The target is an Imm53 family immunity protein from Pectobacterium.

Target sequence: MNNEILLYLQSWYLSKCNGEWEHHHGIDISTIDNPGWKVVLTGENGRRSIEMNNDLDESDWVVIKANDGEFKAYGDPEKLNFIFEKLKEWLD

Starting minibinder sequence: GRIVEIDARDFRSAEELIAFMYRQARQIVREAAARGEPARIAFQVEFKGVRYPGMTPEEAKALIRSGVEEMKRRLGDDVRVRFFD

Folding the sequences together gives this model.
Amino acid sequence: MNNEILLYLQSWYLSKCNGEWEHHHGIDISTIDNPGWKVVLTGENGRRSIEMNNDLDESDWVVIKANDGEFKAYGDPEKLNFIFEKLKEWLD
Amino acid sequence: GRIVEIDARDFRSAEELIAFMYRQARQIVREAAARGEPARIAFQVEFKGVRYPGMTPEEAKALIRSGVEEMKRRLGDDVRVRFFD
């Protein structure tokens, strides 16, 4: 993952903080026992939907379910950067 | 390949969920065989907030994974499960 995506998400988070929003919303990033990654962002609105379900084999899979206000993604251990690229697209 | 999306909250127990998965897998294998193709199955299980009576979420997932291993033995090697929690 390059520094550009991290700085983008940092700037985005700062732009959302207003004393109230950050008590209810944000980004959660965790490992899950598939094994893999889970990335969830809540607290947006009016975003374009992203639907992706590519489950090719045990080591190559990613699922993204993003609606107008929530981005949710799961992927194999090597999909973190890919998921963050899609998150950036959803936030653009 | 076939992707089967499952909401674990639709089931009362890990055993009930495994039975459903097995029925789905058998149907998919039959359909693939009719086309002369190998069956490839990915079960994607929404599991957030699921607690079946008498067991932890970890115990339930372990039972379900064991069920999938049995499906592999009976039906074919390419059956996978993923938990989204």

All structures and binding outcomes here are computed predictions, and none has been tested by experiment.

Step 1. The starting design is the first parent, meaning the best design so far. What does Ile3→Leu do in the binder's first strand?

Prediction: The substitution is predicted to impair binding. Ile3 rests against target Asn53 and Asp55, whereas the leucine variant cannot be placed reliably on the target. Isoleucine's β-branched shape may suit this strand better. The parent stays.

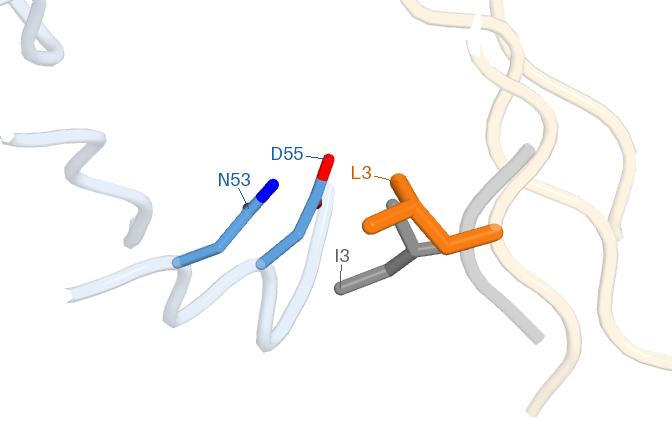
Ile3→Leu near target Asn53 and Asp55, with the old side chain gray, the new one orange and target residues blue. In every panel, a dashed line is a polar contact in that particular model; the text counts only contacts that most of the models share.

Step 2. How does the binder respond to Arg65→Lys in its second helix together with Asp85→Phe at its tail?

Prediction: Modelled binding is essentially unchanged, so the parent stays. Lysine keeps arginine's salt bridge to target Asp33 but loses the hydrogen bond to that residue's backbone. Position 85 still bonds to target Lys38 through its own backbone. The binder shifts, gaining contacts with target Glu51 and Val63 while losing some at Asp55 and Leu56.

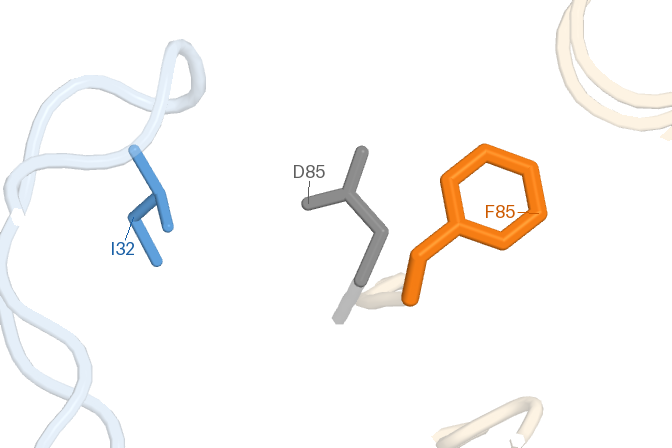
Asp85→Phe beside target Ile32.

Step 3. What follows from Asp7→Asn in the binder's first strand and Phe84→Leu in its third?

Prediction: The pair is expected to impair binding and is dropped. Position 7 has no lasting target contact in either form. Phe84 spans target Trp61, Val63 and Tyr74, while leucine reaches only Tyr74. Poorer coverage of this hydrophobic patch is the likelier cause, though the substitutions are not separated.

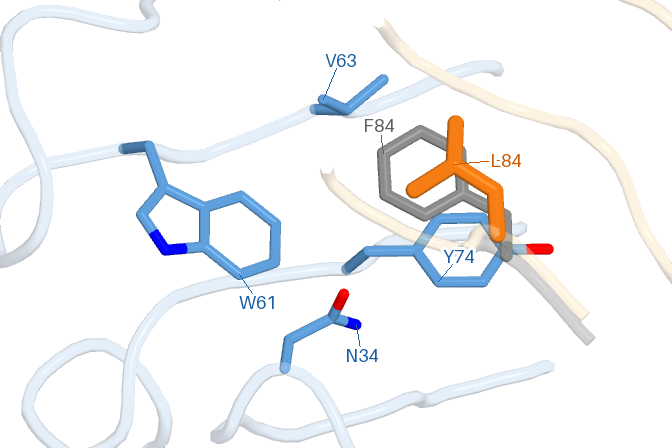
Phe84→Leu with target Asn34, Trp61, Val63 and Tyr74.

Step 4. What happens with Arg80→Tyr and Arg82→His, both in the binder's third strand?

Prediction: Together they are predicted to improve binding, and the variant becomes the parent. Both arginines form salt bridges with target Asp55. Tyr80 instead hydrogen-bonds to Asp55 and lies against Asp55, Asp57 and Glu58. His82 keeps arginine's packing on target Trp61, adds packing on Asn34 and Glu58, and hydrogen-bonds to Trp61 and the Glu58 backbone. Polar rings may fit this acidic stretch better than flexible positive chains, although neither substitution can be credited alone.

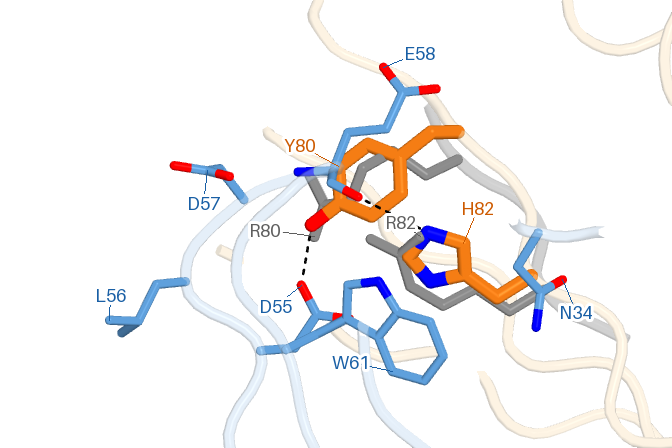
Arg80→Tyr and Arg82→His with target Asn34, Asp55, Leu56, Asp57, Glu58 and Trp61.

Step 5. How do Gln44→Tyr in the binder's second strand and Pro53→Ala in a loop affect it?

Prediction: They are predicted to impair binding severely, and no dependable binding arrangement emerges. In the parent, Gln44 hydrogen-bonds to target Asn53 and Asp55, while Pro53 makes no persistent contact. Tyrosine may be too bulky here, or removing proline may loosen the loop. Neither is kept.

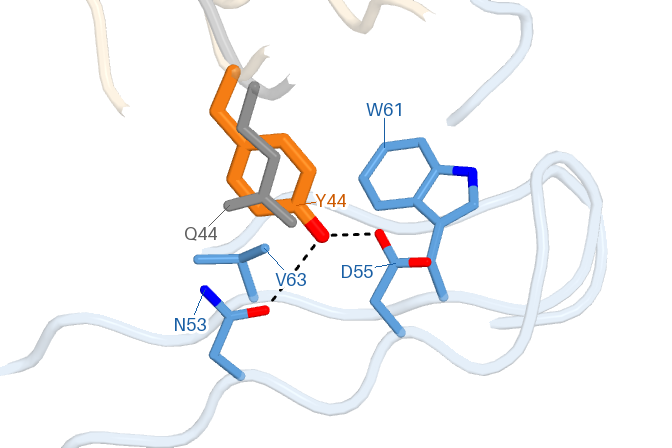
Gln44→Tyr near target Asn53, Asp55, Trp61 and Val63.

Step 6. What is the effect of Lys48→Glu in a binder loop?

Prediction: This charge reversal is predicted to improve binding and is carried forward. Lys48 sits near the equally positive target Lys38, whereas glutamate forms salt bridges with target Lys38 and Lys72. Turning repulsion into attraction plausibly explains the gain.

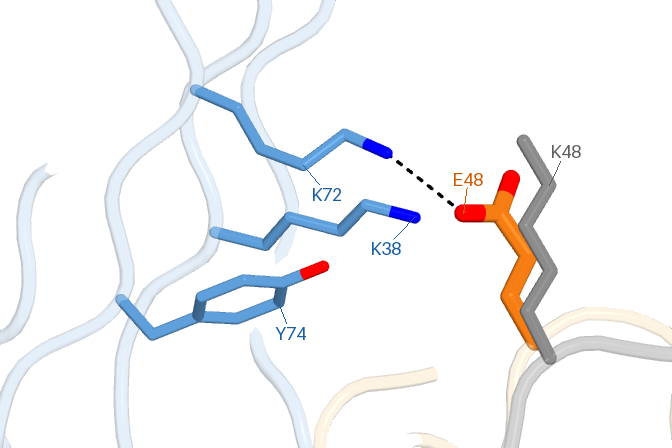
Lys48→Glu with target Lys38, Lys72 and Tyr74.

Step 7. What does Asp78→Glu do in the binder's third strand?

Prediction: Computed binding hardly moves, and the parent stays. Aspartate has no consistent target contact, and the longer glutamate only grazes target Asp57 and Glu58, acidic neighbours that offer it no complementary charge.

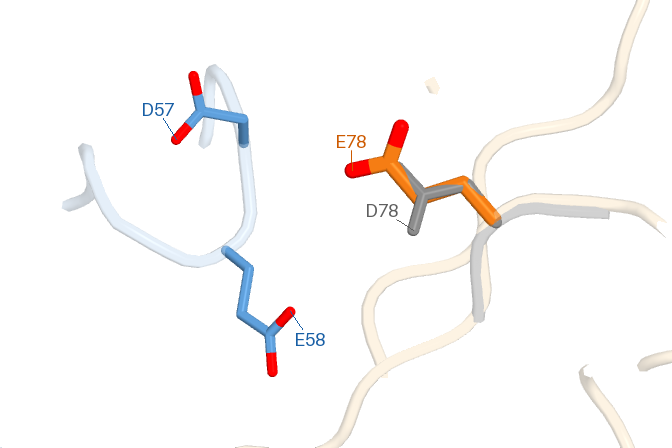
Asp78→Glu near target Asp57 and Glu58.

Step 8. How does the binder fare with Lys72→Gln in its second helix and Asp85→Val at its tail?

Prediction: The model expects the pair to impair binding greatly, leaving no reliable placement. In the parent, binder Lys72 only brushes target Glu58, and Asp85 contacts target Lys38 through its backbone. These contacts do not readily explain so large a loss, though removing a positive charge near an acidic surface might contribute. The parent stays.

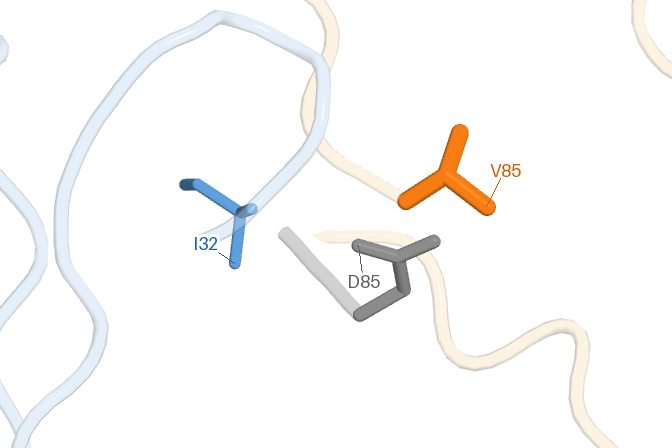
Asp85→Val beside target Ile32.

Step 9. What comes of the binder substitutions Lys72→Asn, in the second helix, and Tyr80→Lys, in the third strand?

Prediction: They are predicted to impair binding sharply, and the variant has no trustworthy docked structure. Lysine lacks the ring that Tyr80 lays against target Asp55, Asp57 and Glu58. Binder Lys72 also loses its charge near target Glu58, as in step 8, so either substitution could matter. Both are discarded.

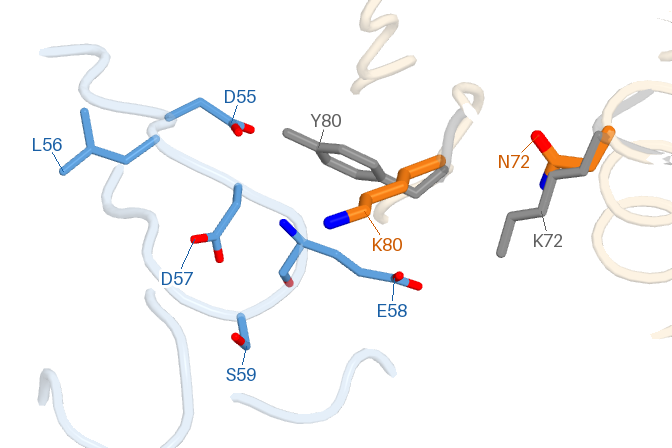
Tyr80→Lys and Lys72→Asn, overlaid on the parent's pose, with target Asp55, Leu56, Asp57, Glu58 and Ser59.

Step 10. What happens when the binder takes Glu48→Tyr in its loop and Phe84→Leu in its third strand?

Prediction: The combination is expected to impair binding heavily. Tyrosine gives up glutamate's salt bridges to target Lys38 and Lys72 and scarcely reaches Lys38. Leucine again retains target Tyr74 but loses Trp61 and Val63. New salt bridges from binder Lys61 to target Asp33 and from binder Lys72 to target Glu58 evidently do not compensate. The parent stays.

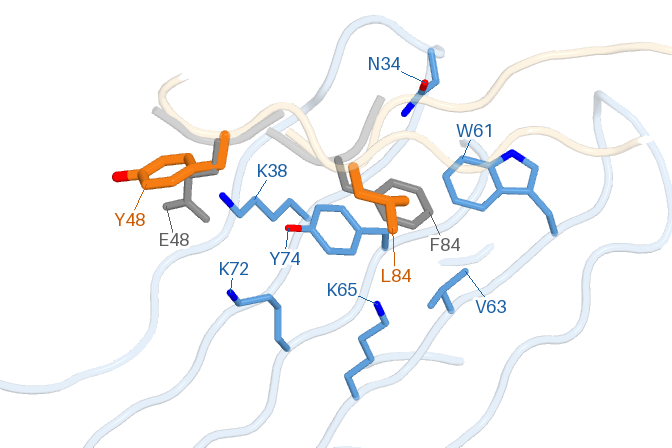
Glu48→Tyr and Phe84→Leu with target Asn34, Lys38, Trp61, Val63, Lys65, Lys72 and Tyr74.

Step 11. What do Ala42→Ser in the binder's second strand and Phe83→Ala in its third do?

Prediction: Both together are predicted to impair binding drastically, with no convincing complex, and are dropped. Ala42 makes only glancing contact with target Asp55. Phe83 bonds to target Asn34 through its backbone, which alanine could also do. The contacts leave the loss unexplained, though the phenylalanine ring may support the binder's own fold.

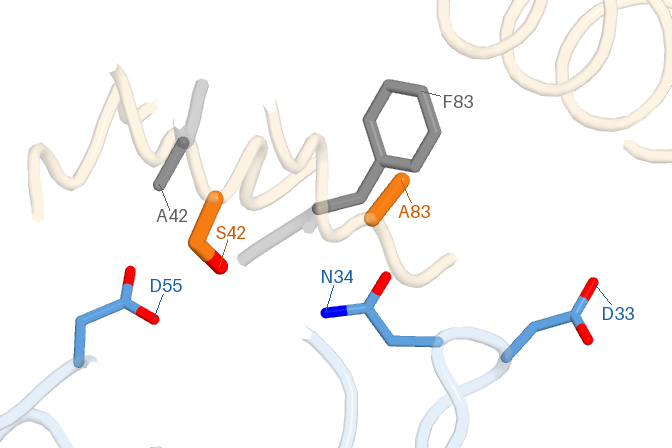
Ala42→Ser and Phe83→Ala near target Asp33, Asn34 and Asp55.

Step 12. How does Gln44→Arg, in the binder's second strand, affect the interface?

Prediction: It is predicted to impair binding strongly. Arginine keeps glutamine's hydrogen bond to target Asn53, forms a salt bridge with Asp55, bonds to the Asn54 backbone and presses against Val63. Elsewhere, binder Lys61 pairs with target Asp33, but binder Asp85 also nears that acid, and binder Glu5 loses its salt bridge to target Lys65. As with tyrosine, a larger side chain may disturb the overall fit despite its local contacts. Gln44 stays.

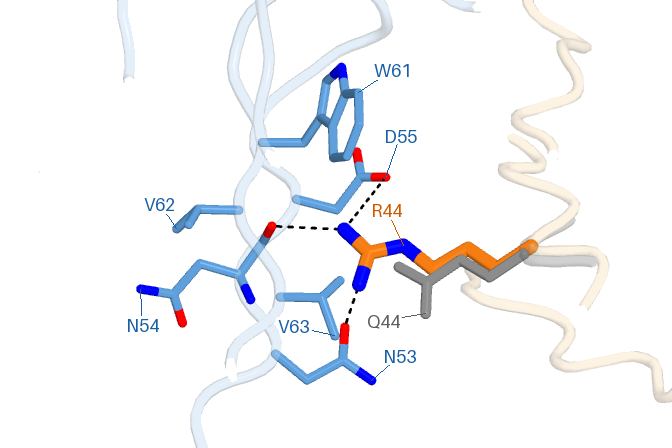
Gln44→Arg with target Asn53, Asn54, Asp55, Trp61, Val62 and Val63.

Step 13. What results from Tyr80→Arg and Phe83→Leu in the binder's third strand?

Prediction: The model expects them to impair binding greatly, so the parent stays. Arginine forms a salt bridge with target Asp55, and leucine preserves the backbone bond to target Asn34. Binder His82, however, loses its contacts with target Glu58 and its hydrogen bond to Trp61, bonding to Asn34 instead. That rearrangement may outweigh new contacts from binder Glu46 to target Tyr74 and binder Lys61 to target Asp33.

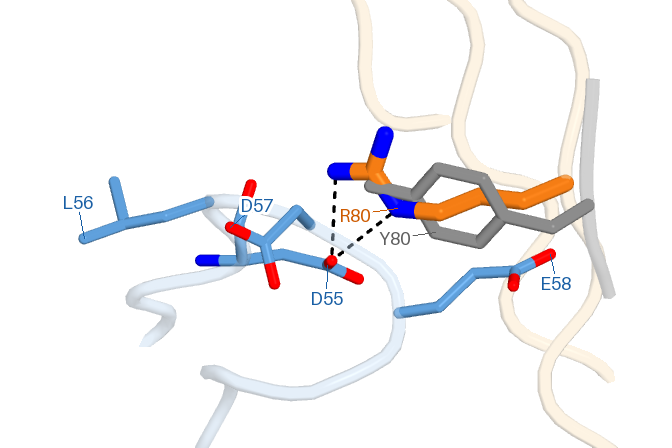
Tyr80→Arg with target Asp55, Leu56, Asp57 and Glu58.

Step 14. What does Arg40→Tyr do in the binder's second strand?

Prediction: Tyrosine is predicted to impair binding substantially and is not kept. Arg40 hydrogen-bonds to the backbone of target Leu56, while tyrosine finds no lasting partner. Arginine's reach and positive charge probably suit this acidic edge of the target.

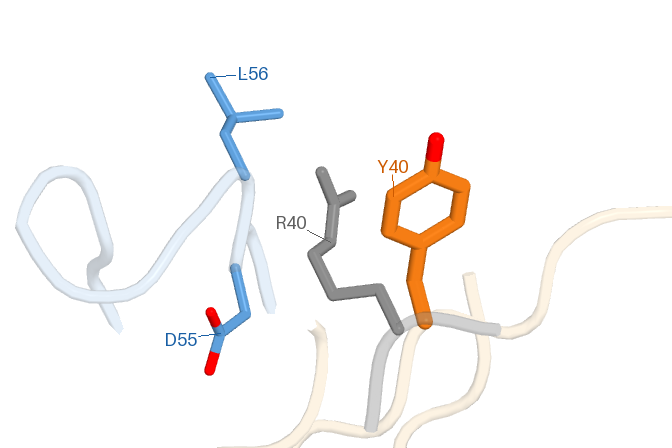
Arg40→Tyr near target Asp55 and Leu56.

Step 15. How does the binder respond to Arg23→Gln in its first helix?

Prediction: Modelled binding stays about level. Neither side chain keeps contact with the target, so this charge seems to matter little to the interface. The parent stays.

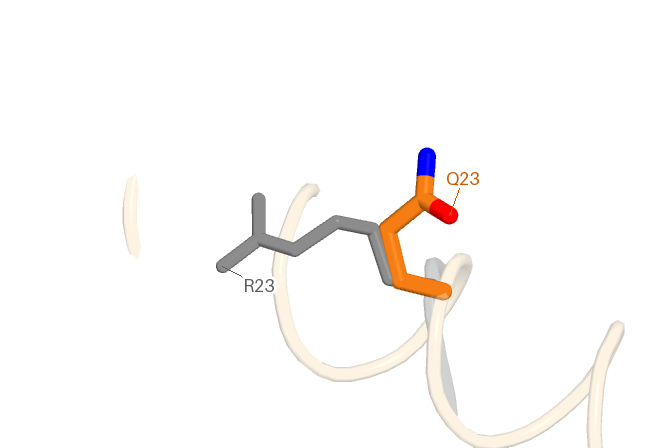
Arg23→Gln, with no target residue close enough to draw.

Step 16. What follows from Glu69→Ala in the binder's second helix and Asp77→Gln in a loop?

Prediction: The pair is predicted to improve binding and enters the parent. Neither position holds a target contact before or after, and binder Gln44 loses its hydrogen bond to target Asp55, so the contacts do not explain the gain. Removing negative charge might ease longer-range repulsion from the acidic target.

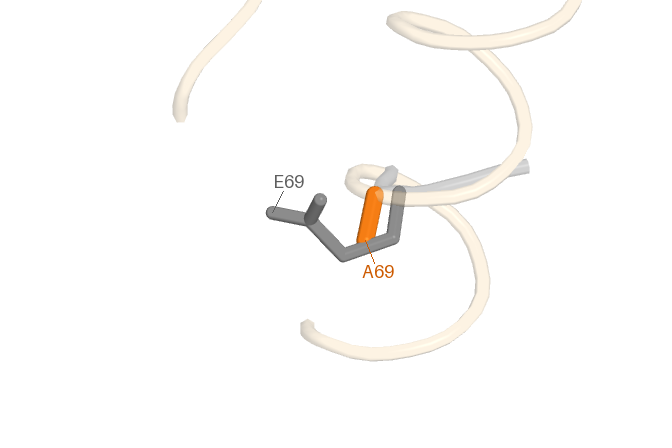
Glu69→Ala, with no target residue within drawing range.

Step 17. What is the outcome of Glu5→Asp in the binder's first strand with Phe84→Tyr in its third?

Prediction: These substitutions are expected to impair binding severely and are dropped. The shorter aspartate loses the salt bridge to target Lys65. Tyrosine still covers target Trp61, Val63 and Tyr74, but its hydroxyl may be poorly accommodated on that hydrophobic patch. Binder Gln44 regains its bond to target Asp55 without rescuing the variant.

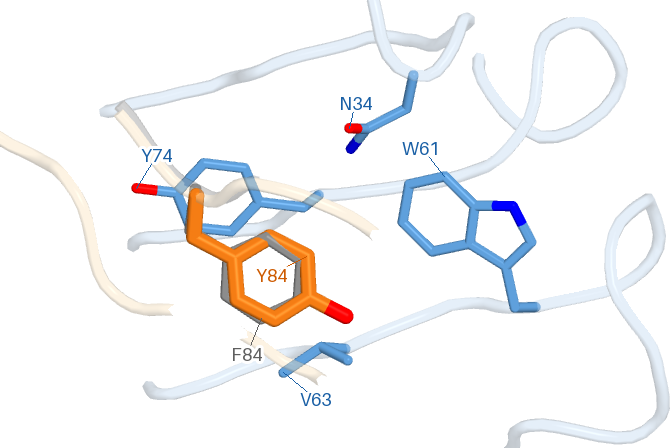
Phe84→Tyr with target Asn34, Trp61, Val63 and Tyr74.

Step 18. How do Glu5→Thr in the binder's first strand and Asp78→Glu in its third affect it?

Prediction: Computed binding is much the same, and the parent stays. Threonine also loses the salt bridge to target Lys65. Position 78 goes from lying near the like-charged target Glu58 to skimming Asp57 and Glu58. The salt bridge therefore looks dispensable, which points toward Tyr84 in step 17, although aspartate could also suit a strand less well than threonine.

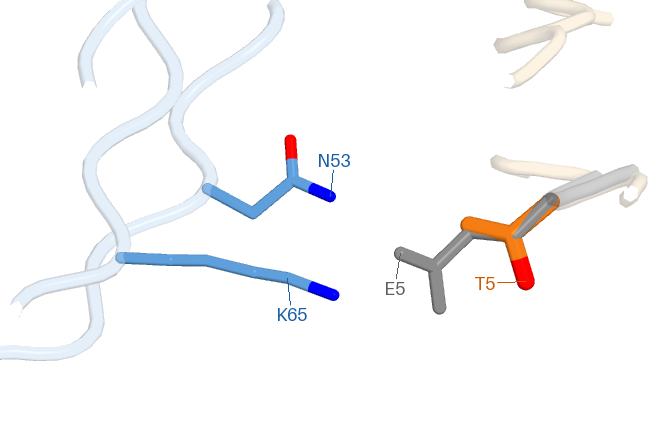
Glu5→Thr near target Asn53 and Lys65.

Step 19. What does Tyr80→Arg do by itself in the binder's third strand?

Prediction: It is predicted to impair binding greatly, so Tyr80 stays. Arginine forms a salt bridge with target Asp55 and still lies against Asp57 and Glu58, but lacks tyrosine's packing on Asp55. Binder Arg40 loses its own salt bridge to target Asp55, and binder His82 trades its bond to the target Glu58 backbone for one to Asp55. Arginine may compete for Asp55 and unsettle its neighbours, which could also account for much of the loss in step 13.

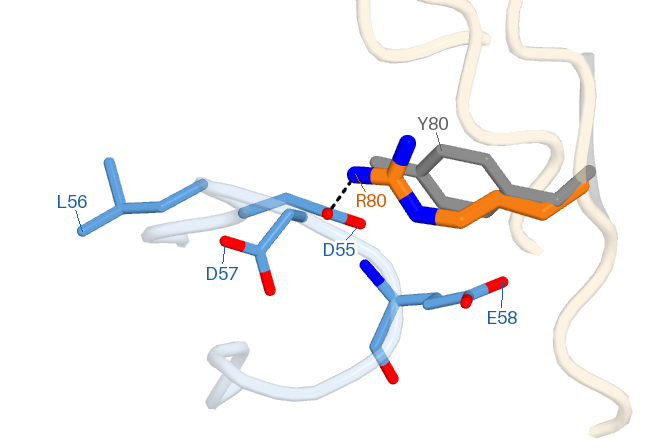
Tyr80→Arg beside target Asp55, Leu56, Asp57 and Glu58.

The best design overall comes from step 16 and carries Lys48→Glu, Glu69→Ala, Asp77→Gln, Arg80→Tyr and Arg82→His. It is predicted to bind far better than the starting design, with a confidently modelled interface.

Final sequence: GRIVEIDARDFRSAEELIAFMYRQARQIVREAAARGEPARIAFQVEFEGVRYPGMTPEEAKALIRSGVAEMKRRLGQDVYVHFFD

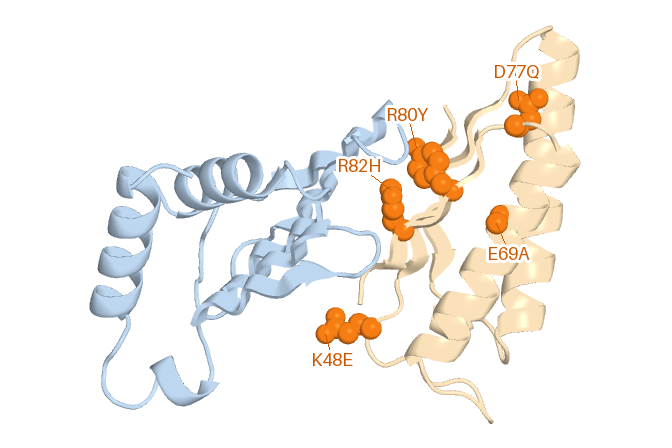
The final complex, with the target pale blue, the binder pale orange and side chains that differ from the start as orange spheres.

Against this target, the predictions favor an interface built largely on the binder's third strand. Tyr80 and His82 set polar rings against the target's Asp55 to Glu58 stretch and Trp61. Phe84 covers target Trp61, Val63 and Tyr74, while the backbones of binder Phe83 and Asp85 bond to target Asn34 and Lys38.

Around that strand, the predictions favor β-branched Ile3 and long, positive Arg40 at target Asp55, and neutral, polar Gln44 at target Asn53. They also favor an acid at binder position 48, facing target Lys38 and Lys72, and neutral residues at binder positions 69 and 77, tested only together. Binder position 65 pairs with target Asp33 as either arginine or lysine, and binder Glu5 appears replaceable by threonine.

The predictions disfavor leucine at binder position 3, tyrosine at 40, larger side chains at 44, lysine at 48 and positive residues at 80 alongside His82. Replacing binder Lys72, Phe83 or Phe84 also looks risky, though each was changed only in combination. An added salt bridge is favored where it relieves repulsion, but not where it disrupts neighbouring contacts.